The target is peptidyl-tRNA hydrolase from *Plasmodiophora brassicae*, possibly one domain of it, an enzyme that releases peptides from stalled peptidyl-tRNA.

Target sequence: MASSLSSADDPVLQYILVRRDLIQDLHWPIGSVVAQGAHAAVAAIAESYNDEYTSRYLADLGQMRKVVLQVDNDRHLQEFASTLRSRDVRHHVWMERPENIATCLCTAPYPQSMIRPLFAGLRLLR

The first template is an 87-residue minibinder built from three helices.

Starting design: SLEKLIKEARELIEESSKLADKLEKYAPKSPELKKLLKELREILEEMAEDLENMPKRELPVYIKEYAHQIDYVLARIEKVMKEIMAQ

In silico complex, binder last:
């Protein structure tokens, strides 16, 4: 079905994976969750600023896009972090201090078609 | 164009919903199928809501994400249906 959609667009974007249990179990306010994703996204850009895809992503700030997916908990987040490392996909796992918990991760900018398959089975954060 | 993509997304929702309706009669035979059909209907409901409410600039990317989620669940449904039909 995805292959049947008429799409010539393959934007360079970032994916953010957020622990759903921050909201469900820890009751973090939505503003704090938004800040976690922002931290991870900025860190991922900073660490990849020499990358060609990051240069393209930043060249037109008005066209910047991100997709936010959910993971269940810390263990689920770390499984994806491990996968991204093994596939040489640049990313940043945000560690919130002083609590010392990983809250989310964000990829460096990549074409959507290149990295989306790594996230099969994940749902959008709603 | 965004208009064409939204039309295709609505057609995907309609087609997937009709398929779920057709397969519902097999749900009593398989707890796994029942779970997968519930998951599919949740995705379709979320997608329909976002087509109406999400900022327009985000829609092309999010429609692709939803289509991938639907494909993932449909592949799992197909596998389960092959097992049911083999009995």
């Amino acid at each position: 079905m995805a292959s049947s959609l008429s799409s010539a667009d393959d934007p360079v974007l970032q994916y953010i994976l957020v622990r759903r249990d921050l909201i469900q179990d820890l009751h973090w306010p939505i503003g704090s969750v938004v800040a976690q994703g922002a931290h991870a996204a900025v860190a991922a850009i900073a660490e990849s600023y020499n990358d060609e895809y990051t240069s393209r992503y930043l060249a037109d700030l008005g066209q910047m896009r991100k997709v936010v997916l959910q993971v269940d908990n810390d263990r689920h987040l770390q499984e994806f972090a491990s996968t991204l490392r093994s596939r040489d996909v640049r990313h940043h796992v945000w560690m919130e201090r002083p609590e010392n918990i990983a809250t989310c991760l964000c990829t460096a900018p990549y074409p959507q078609s290149m990295i989306r398959p790594l996230f099969a089975g994940l749902r959008l954060l709603r | 164009s965004l208009e064409k993509l939204i039309k295709e997304a609505r057609e995907l929702i309609e087609e997937s919903s009709k398929l779920a309706d057709k397969l519902e009669k097999y749900a009593p035979k398989s707890p796994e199928l029942k779970k997968l059909l519930k998951e599919l209907r949740e995705i379709l409901e979320e997608m329909a809501e976002d087509l109406e409410n999400m900022p327009k600039r985000e829609l092309p990317v999010y429609i692709k994400e939803y289509a991938h989620q639907i494909d993932y669940v449909l592949a799992r449904i197909e596998k389960v249906m092959k097992e049911i039909m083999a009995q």

How does this template sit? Its third helix lies along the target and supplies most of the contacts. Binder Val61, Tyr62 and Glu65 face target strand residues Arg65 and Val67 and the loop residue Leu124, while binder Asp71 reaches the target's first residues, Met1 and Ala2. The second helix presents acids, Glu42, Glu46, Glu49 and Asp50, to target Arg123 and Arg126. The first helix adds Leu5, Glu8 and Leu12 against the target's N-terminal stretch. Every structure here is a computer model, and every verdict on binding is inferred from such models rather than measured at the bench.

Each mutant is compared with the current template, which is replaced only when a mutant is predicted to do better.

## Mutant 1: D50E, E65A, Y72M

Q: What happens when Asp50 on helix 2 becomes Glu, and on helix 3 Glu65 becomes Ala and Tyr72 becomes Met?

A: The mutant is predicted to bind far more weakly, so the template stays. Glu50 keeps the salt bridge to target Arg126. At position 65 much more changes: Glu65 hydrogen-bonds target Tyr15, pairs with target Arg116 and rests against target Val67 and Leu124, whereas Ala65 makes only marginal contact with any of them. Met72 still touches target Ala120 but loses Gly121. The likeliest reason is that alanine is too short and too nonpolar to replace glutamate's charge pairing, though the three mutations are not separated.

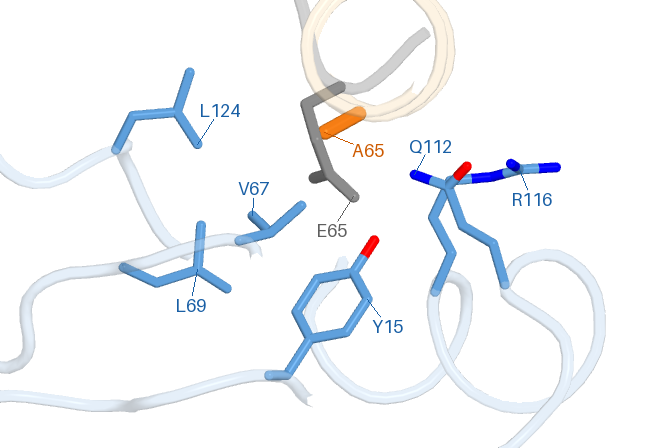
Close-up of E65A near target Tyr15, Val67, Arg116 and Leu124, with the old side chain gray, the new one orange and the target's residues blue. Only one of the repeated predictions is pictured each time, with dashes for its possible hydrogen bonds; the text goes by what most predictions agree on, which may be fewer bonds.

## Mutant 2: K34R, R57K, H68K

Q: Three positions take on a new basic residue: Lys34 on helix 2 becomes Arg, and Arg57 and His68 on helix 3 become Lys. How does the complex respond?

A: It is predicted to tolerate all three together, with no clear change, and the template is kept. Position 34 has no steady contact with the target before or after. The Arg57 side chain hydrogen-bonds the backbone of target Gly62 and Met64; Lys57 keeps only the bond to Gly62. Lys68 stays against target Arg116 but leaves Ala2. Lysine probably serves at 57 because it is also long and positively charged, and so can still reach the target's backbone.

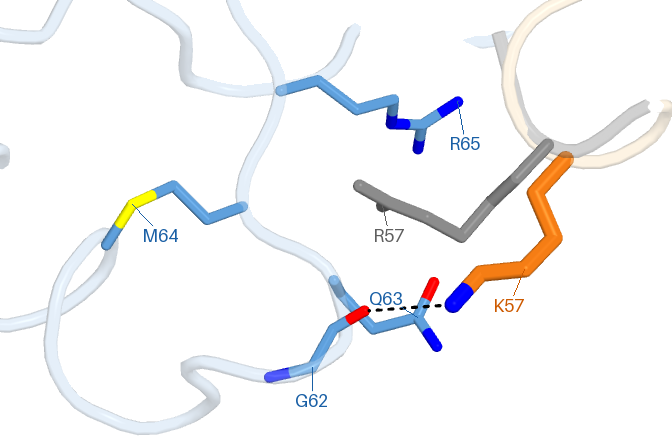
Close-up of R57K beside target Gly62, Gln63, Met64 and Arg65.

## Mutant 3: D50F, D71P

Q: Two aspartates are replaced, Asp50 on helix 2 by Phe and Asp71 on helix 3 by Pro. What becomes of the complex?

A: The pair is predicted to destabilize it severely, and the template is unchanged. Before, Asp50 forms a salt bridge with target Arg126, and the Asp71 side chain hydrogen-bonds the backbone of target Met1 and Ala2. Afterwards the model cannot place the binder reliably, so no new contacts can be read. Both replacements remove a negative charge, and proline also tends to disrupt a helix, which together may account for the loss; neither mutation can be blamed alone.

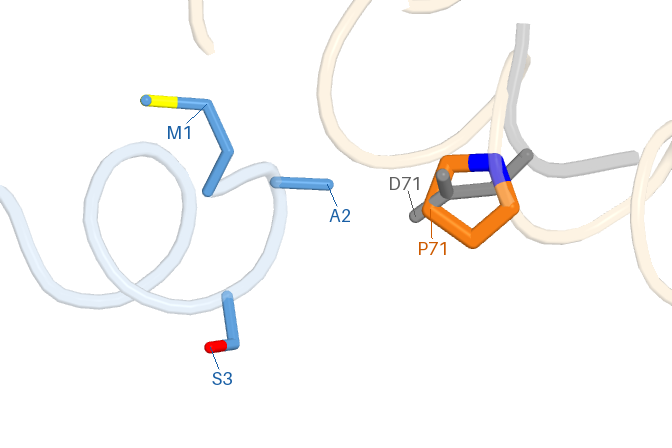
Close-up of D71P near target Met1, Ala2 and Ser3.

## Mutant 4: K64Q, H68S, Q69N

Q: Three polar side chains on helix 3 are exchanged: Lys64 for Gln, His68 for Ser and Gln69 for Asn. Does the complex gain or lose?

A: It gains: predicted affinity rises, and this mutant becomes the new template. The contacts do not make the reason obvious. Lys64 gives up its hydrogen bond to the backbone of target Asp9, and Gln64 only grazes its neighbours. Ser68 keeps target Arg116 but not Ala2. Asn69 retains the hydrogen bond to the backbone of target Leu122 while leaving Arg123. Nearby, Val61 gains target Gln112 and Glu65 loses its salt bridge to Arg116. One possible factor is that swapping lysine for neutral glutamine eases repulsion near target Arg116, but the credit belongs to the set.

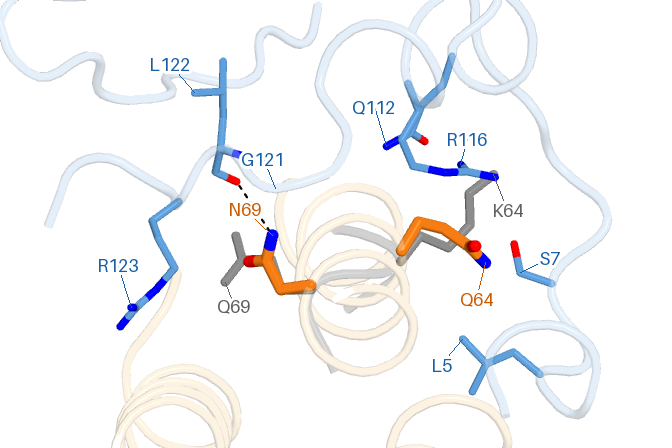
Close-up of K64Q and Q69N among target Leu5, Ser7, Gln112, Arg116, Leu122 and Arg123.

## Mutant 5: E15K, E46D, Y62N

Q: On the new template, Glu15 on helix 1 becomes Lys, Glu46 on helix 2 becomes Asp, and Tyr62 on helix 3 becomes Asn. What follows?

A: Very little: the mutant is predicted to be tolerated, and the template remains. Position 15 lies at the edge, hardly meeting target Met1 with either residue. Asp46 preserves both salt bridges, to target Arg123 and Arg126. Asn62 loses target Val67 but still rests against Leu124. The natural inference at 46 is that the negative charge counts for more than the length of the side chain, since aspartate is shorter yet pairs with the same arginines.

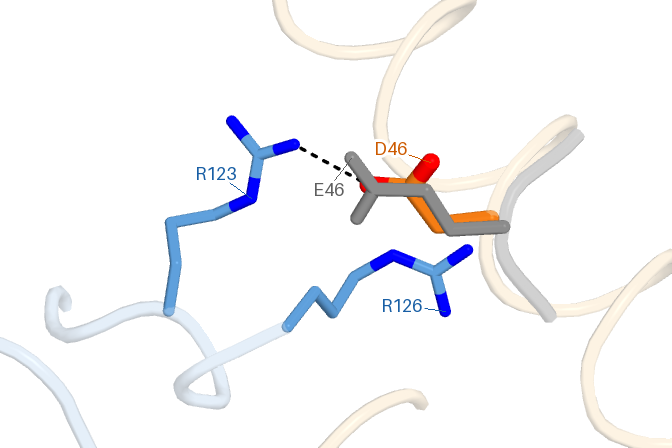
Close-up of E46D facing target Arg123 and Arg126.

## Mutant 6: Y62D, N69D

Q: Now two acids enter helix 3, with Tyr62 and Asn69 both becoming Asp. How does the complex take it?

A: Badly. Predicted affinity falls sharply, and the template stays. Tyr62 had been resting against target Val67 and Leu124, and the Asn69 side chain had been hydrogen-bonding the backbone of target Leu122. With both aspartates present the model gives no dependable placement, so the new contacts are unknown. Since neutral Asn62 has just been tolerated, the added negative charge beside nonpolar target residues is a reasonable suspect, but N69D may share the blame.

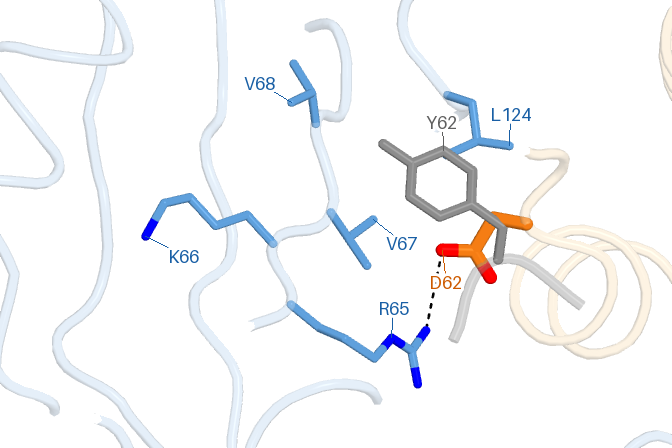
Close-up of Y62D near target Val67, Val68 and Leu124.

## Mutant 7: L12V, Y62A

Q: Two side chains are trimmed: Leu12 on helix 1 to Val and Tyr62 on helix 3 to Ala. Can the interface spare the bulk?

A: It seems so: no real shift in binding is predicted, and the template holds. Val12 trades target Met1 for Ala2 and Leu5, while Ala62 keeps only a slight touch on Leu124. Elsewhere, binder Ile70 meets target Ala2, and Asp71 adds a hydrogen bond to the backbone of Ser3. Valine is still nonpolar, which suits this end of the target, and the new contacts there may offset what Tyr62 gives up.

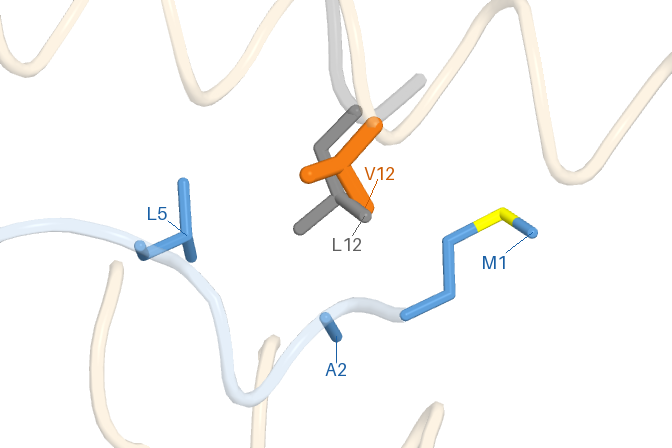
Close-up of L12V near target Met1, Ala2 and Leu5.

## Mutant 8: E15K, E46K

Q: Two glutamates become lysines, Glu15 on helix 1 and Glu46 on helix 2. What does reversing these charges do?

A: The mutant is predicted to destabilize the complex, and the template is retained. Glu46 forms salt bridges with target Arg123 and Arg126; Lys46 still lies against Arg126, but now with like charge beside like. Position 15 again has only a faint contact with target Met1. Because E15K also appeared in a tolerated mutant, repulsion at 46 is the more plausible cause.

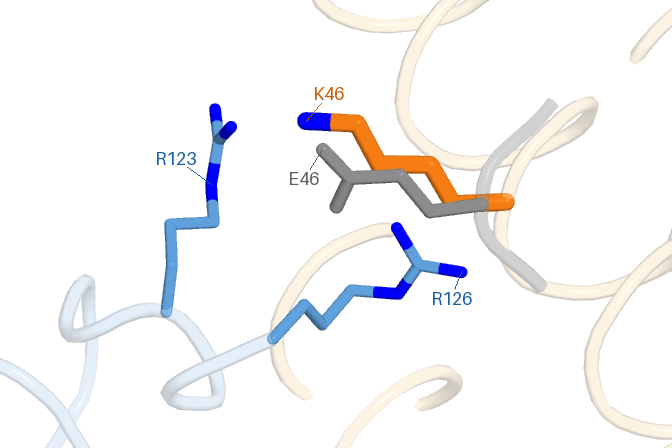
Close-up of E46K facing target Arg123 and Arg126.

## Mutant 9: E46D, V61Q

Q: Glu46 on helix 2 becomes Asp once more, this time joined by V61Q on helix 3. Does a polar residue at 61 upset the fit?

A: Not noticeably; the predicted affinity is much the same, and the template does not change. Asp46 again keeps both arginine salt bridges. Val61 touches target Pro11, Leu13, Arg65, Val67 and Gln112; Gln61 keeps Leu13, Arg65 and Val67. The binder's own backbone at 61 also hydrogen-bonds target Gln112, and this bond persists. A bond made by the backbone need not depend on the side chain, which probably helps the swap pass.

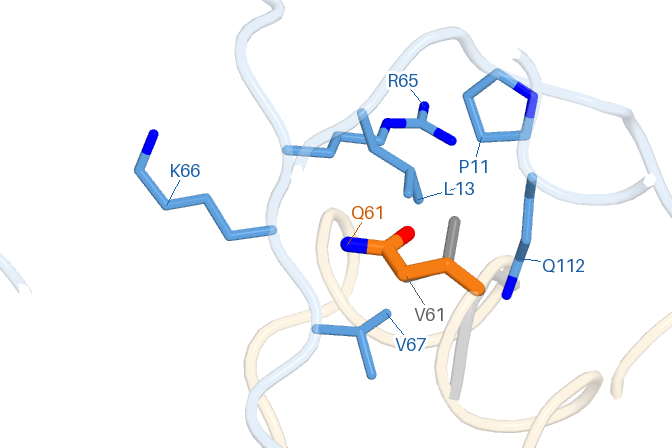
Close-up of V61Q among target Pro11, Leu13, Arg65, Val67 and Gln112.

## Mutant 10: Y62H, E65V

Q: At the centre of helix 3, Tyr62 becomes His and Glu65 becomes Val. Is losing an acid here harmful or helpful?

A: Helpful, at least as a pair: the mutant is predicted to bind more tightly and becomes the new template. His62 still rests against target Leu124 but leaves Val67. Glu65 had hydrogen bonds to target Tyr15 and Gln112; Val65 drops them and settles against Val67 and Leu124. Ser68 gains a hydrogen bond to target Arg116, and Asn69 one to the backbone of Ala120. A likely reason is that nonpolar valine matches nonpolar Val67 and Leu124, though the two mutations are not tested apart.

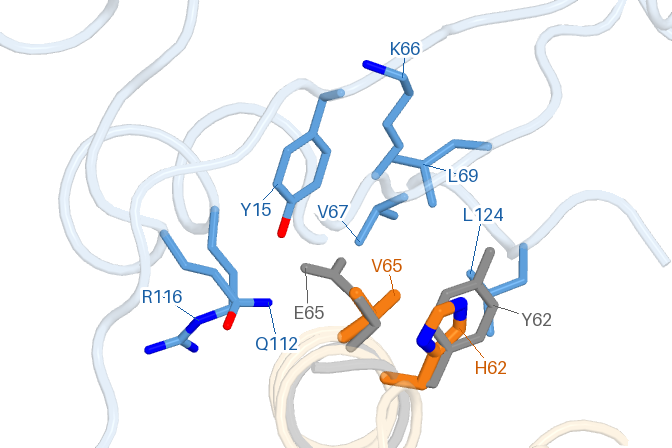
Close-up of Y62H and E65V near target Tyr15, Val67, Gln112, Arg116 and Leu124.

## Mutant 11: V65I, L74A

Q: From this newer template, Val65 grows into Ile while Leu74, further along helix 3, shrinks to Ala. What is the effect?

A: Predicted affinity falls, and the template stays. The direct contacts explain little: Ile65 meets the same target residues as Val65, namely Val67 and Leu124, and Leu74 had only a marginal contact with target Met1, which Ala74 loses. The differences lie nearby, where Val61 leaves target Val67, Gln64 leaves Gln112 and Ser68 leaves Arg116. Perhaps the larger isoleucine disturbs its neighbours, but the model does not settle it.

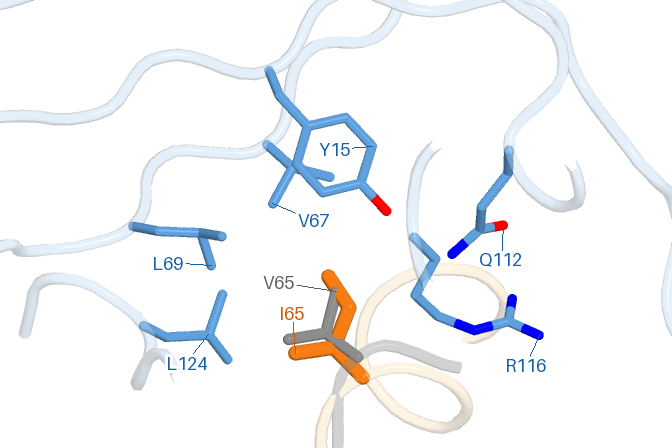
Close-up of V65I near target Tyr15, Val67, Arg116 and Leu124.

## Mutant 12: V61M, A67R

Q: Two helix 3 residues are enlarged, Val61 to Met and Ala67 to Arg. Is there room for them?

A: The mutant is predicted to be damaging, so the template is kept. Met61 holds most of valine's contacts, including the backbone hydrogen bond to target Gln112, but loses Val67. Ala67 sits against target Ala2, while Arg67 finds no steady partner. Binder Glu8 also loses its contacts with target Ser6. A long, charged arginine is a poor match for a small nonpolar alanine, which may be part of the cause.

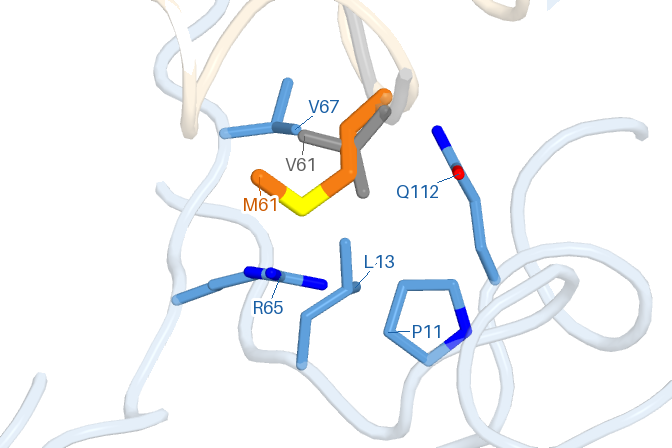
Close-up of V61M among target Pro11, Leu13, Arg65, Val67 and Gln112.

## Mutant 13: K4L, E42Q

Q: Two charges are removed, with Lys4 on helix 1 becoming Leu and Glu42 on helix 2 becoming Gln. Do they matter?

A: Apparently not much: the change is predicted to be neutral, and the template remains. Leu4 now rests against target Ser7, where Lys4 only skimmed Ser6. Position 42 has a weak contact with target Arg123 either way. Binder Leu5 gains target Leu5, Ser7 and Ala8, while Glu8 no longer lies against Ser6. Both sites are peripheral in this template, which probably explains why the lost charges cost so little.

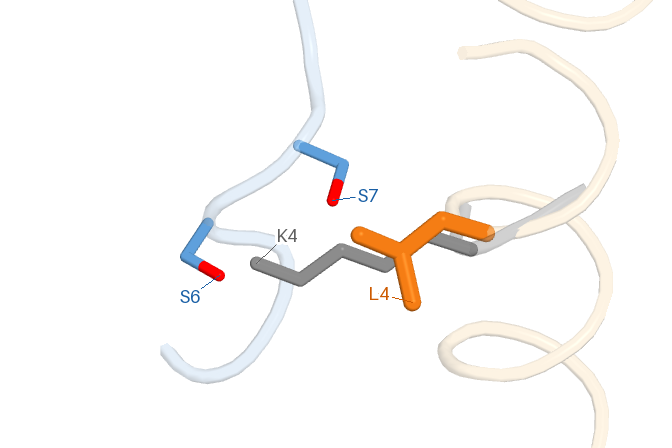
Close-up of K4L near target Ser6 and Ser7.

## Mutant 14: H62F, I63S, D71R

Q: On helix 3, His62 becomes Phe, Ile63 becomes Ser and Asp71 becomes Arg. Which way does binding move?

A: Down: the mutant is predicted to bind more weakly, and the template is unchanged. Phe62 keeps target Leu124, and position 63 has only a trace of contact with target Leu5 throughout. Asp71 changes most. Its side chain hydrogen-bonds the backbone of target Ala2 and Ser3, and Arg71 loses those bonds, leaving loose contacts. Replacing an acid with a long basic residue is the plainest suspect, though the mutations come as a trio.

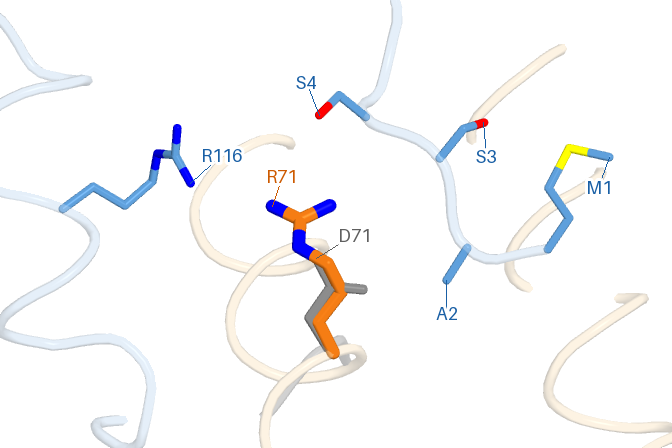
Close-up of D71R near target Met1, Ala2, Ser3 and Ser4.

## Mutant 15: R57N, V65I, D71Q

Q: Here Arg57 becomes Asn, Val65 becomes Ile and Asp71 becomes Gln, all on helix 3. How much can the helix absorb?

A: Not this much. The combination is predicted to be severely damaging, and the template stays. The Arg57 side chain hydrogen-bonds the backbone of target Gln63 and Met64; Asn57 retains only a brush with Arg65. Gln71 loses the hydrogen bonds to Ala2 and Ser3. Ile65 actually touches more of the target, adding Tyr15 and Arg116, so contact at 65 does not explain the drop. Losing hydrogen bonds at both 57 and 71 probably does, since asparagine is much shorter than arginine and glutamine lacks aspartate's charge.

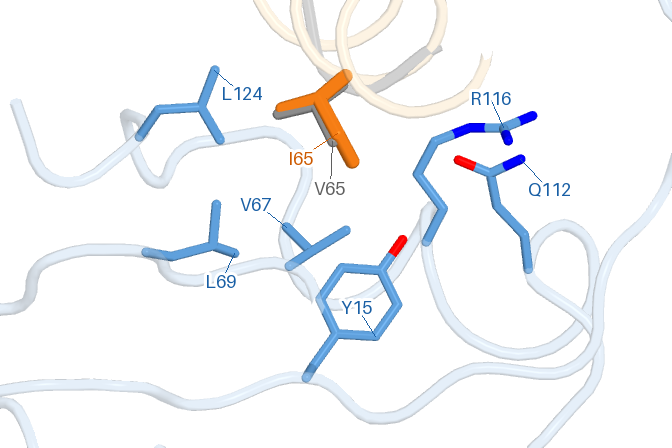
Close-up of V65I near target Tyr15, Val67, Arg116 and Leu124.

## Mutant 16: V65E, N69E

Q: Glutamate returns to position 65 in place of Val, and Asn69 becomes Glu as well. Do two acids on helix 3 help?

A: They are predicted to destabilize the complex, and the template is retained. Glu65 regains a hydrogen bond to target Tyr15 and stays near Val67 and Leu124. Glu69 forms a salt bridge with target Arg123, but the hydrogen bonds from Asn69 to the backbone of Ala120 and Leu122 give way to one with Leu124. New polar contacts evidently do not guarantee a gain; a charge set beside nonpolar Val67 and Leu124 may cost more than it returns.

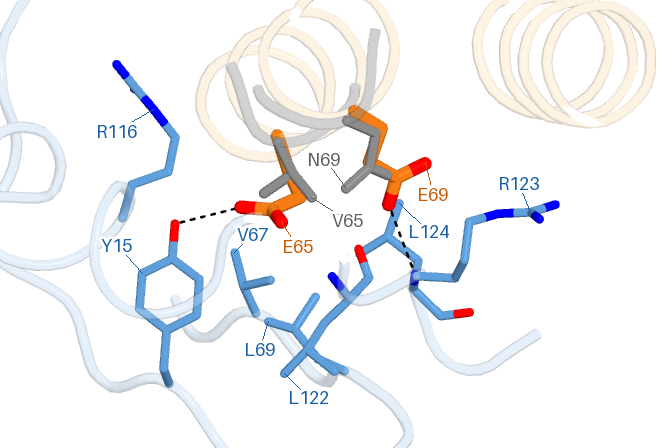
Close-up of V65E and N69E near target Tyr15, Val67, Leu122, Arg123 and Leu124.

## Mutant 17: E46W, H62I, I70Y

Q: Glu46 on helix 2 becomes Trp, while His62 and Ile70 on helix 3 become Ile and Tyr. Can bulk stand in for charge?

A: Not in this combination: predicted affinity drops, and the template stays. Trp46 lies against target Arg123 and Arg126 but has no salt bridge to either. Ile62 keeps target Leu124 and Tyr70 keeps Ala2, so those positions change little on paper. Glu39 picks up a salt bridge with Arg123, evidently without making up the difference. The missing negative charge at 46 is the likeliest reason, as uncharged tryptophan cannot pair with arginine in the same way.

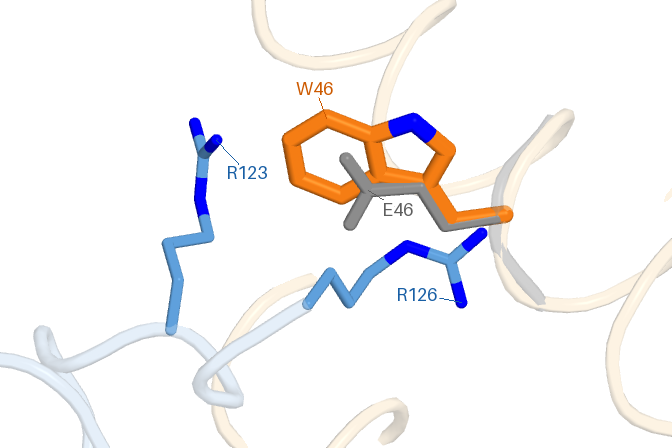
Close-up of E46W facing target Arg123 and Arg126.

## Mutant 18: E15T, Y66W

Q: Glu15 on helix 1 becomes Thr and Tyr66 on helix 3 becomes Trp. Does either residue have to stay?

A: Neither appears essential; the mutant is predicted to be tolerated, without improving on the template. Thr15 still meets target Met1. Trp66 remains against target Leu124 but gives up tyrosine's hydrogen bond to Arg126, and nearby Ala67 leaves Ala2. Tryptophan is also large and aromatic, so it can probably keep covering Leu124, which may compensate for the lost bond.

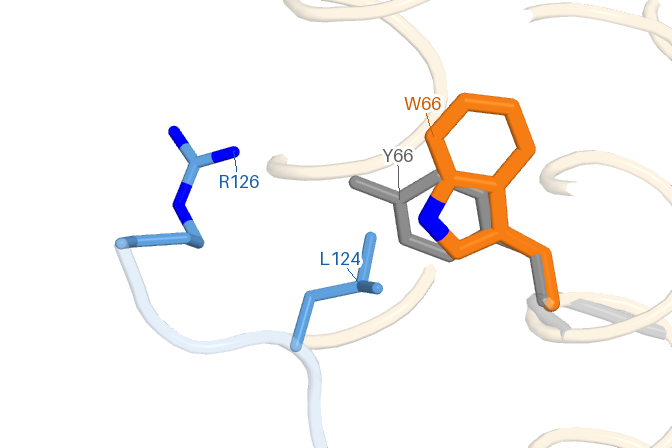
Close-up of Y66W near target Leu124 and Arg126.

## The final template

The best design is therefore the Y62H, E65V mutant, built on K64Q, H68S and Q69N. It is predicted to bind far more tightly than the starting design.

Final design: SLEKLIKEARELIEESSKLADKLEKYAPKSPELKKLLKELREILEEMAEDLENMPKRELPVHIQVYASNIDYVLARIEKVMKEIMAQ

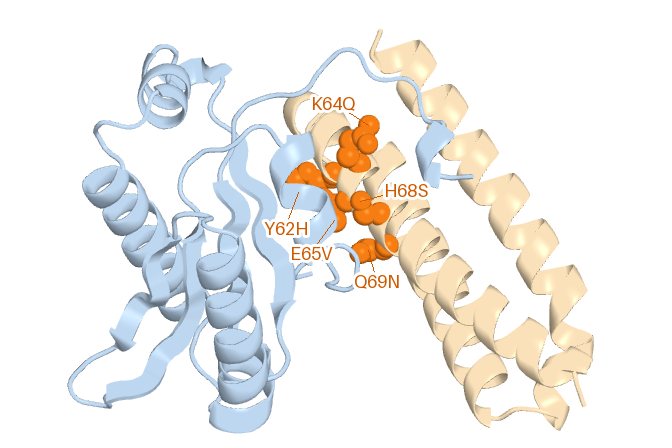
The whole final complex, with the target pale blue, the binder pale orange and the side chains that differ from the start shown as orange spheres.

## What this target wants from a binder

Q: What do the predictions favor?

A: First, acids on helix 2 opposite target Arg123 and Arg126. At 46, Glu and Asp both serve, while Lys and Trp appear only in weakened mutants. Asp50 also pairs with Arg126, but its replacements were always tested in company, so its own weight is uncertain.

Second, hydrogen bonds from helix 3 side chains to the target's backbone. Position 57 favors a long basic residue: Lys is tolerated, whereas Asn belongs to a severely weakened mutant. Position 71 favors Asp, since Pro, Arg and Gln all occur in losing combinations. Asn69 is part of an improvement, and acids there accompany losses.

Third, a modest nonpolar residue at 65, against target Val67 and Leu124. Val arrives with a gain, while Ile and a returning Glu come with losses, always alongside other mutations. Position 62 is more forgiving: His, Asn and Ala are all acceptable in some setting, but Asp is best avoided. Position 61 accepts Gln, position 66 accepts Trp, and a small residue at 67 looks safer than Arg beside target Ala2.

The edges, positions 4, 15, 34 and 42, leave room for change. What to avoid is positive charge facing the target's arginines at 46, proline within helix 3, and new acids beside its nonpolar patch.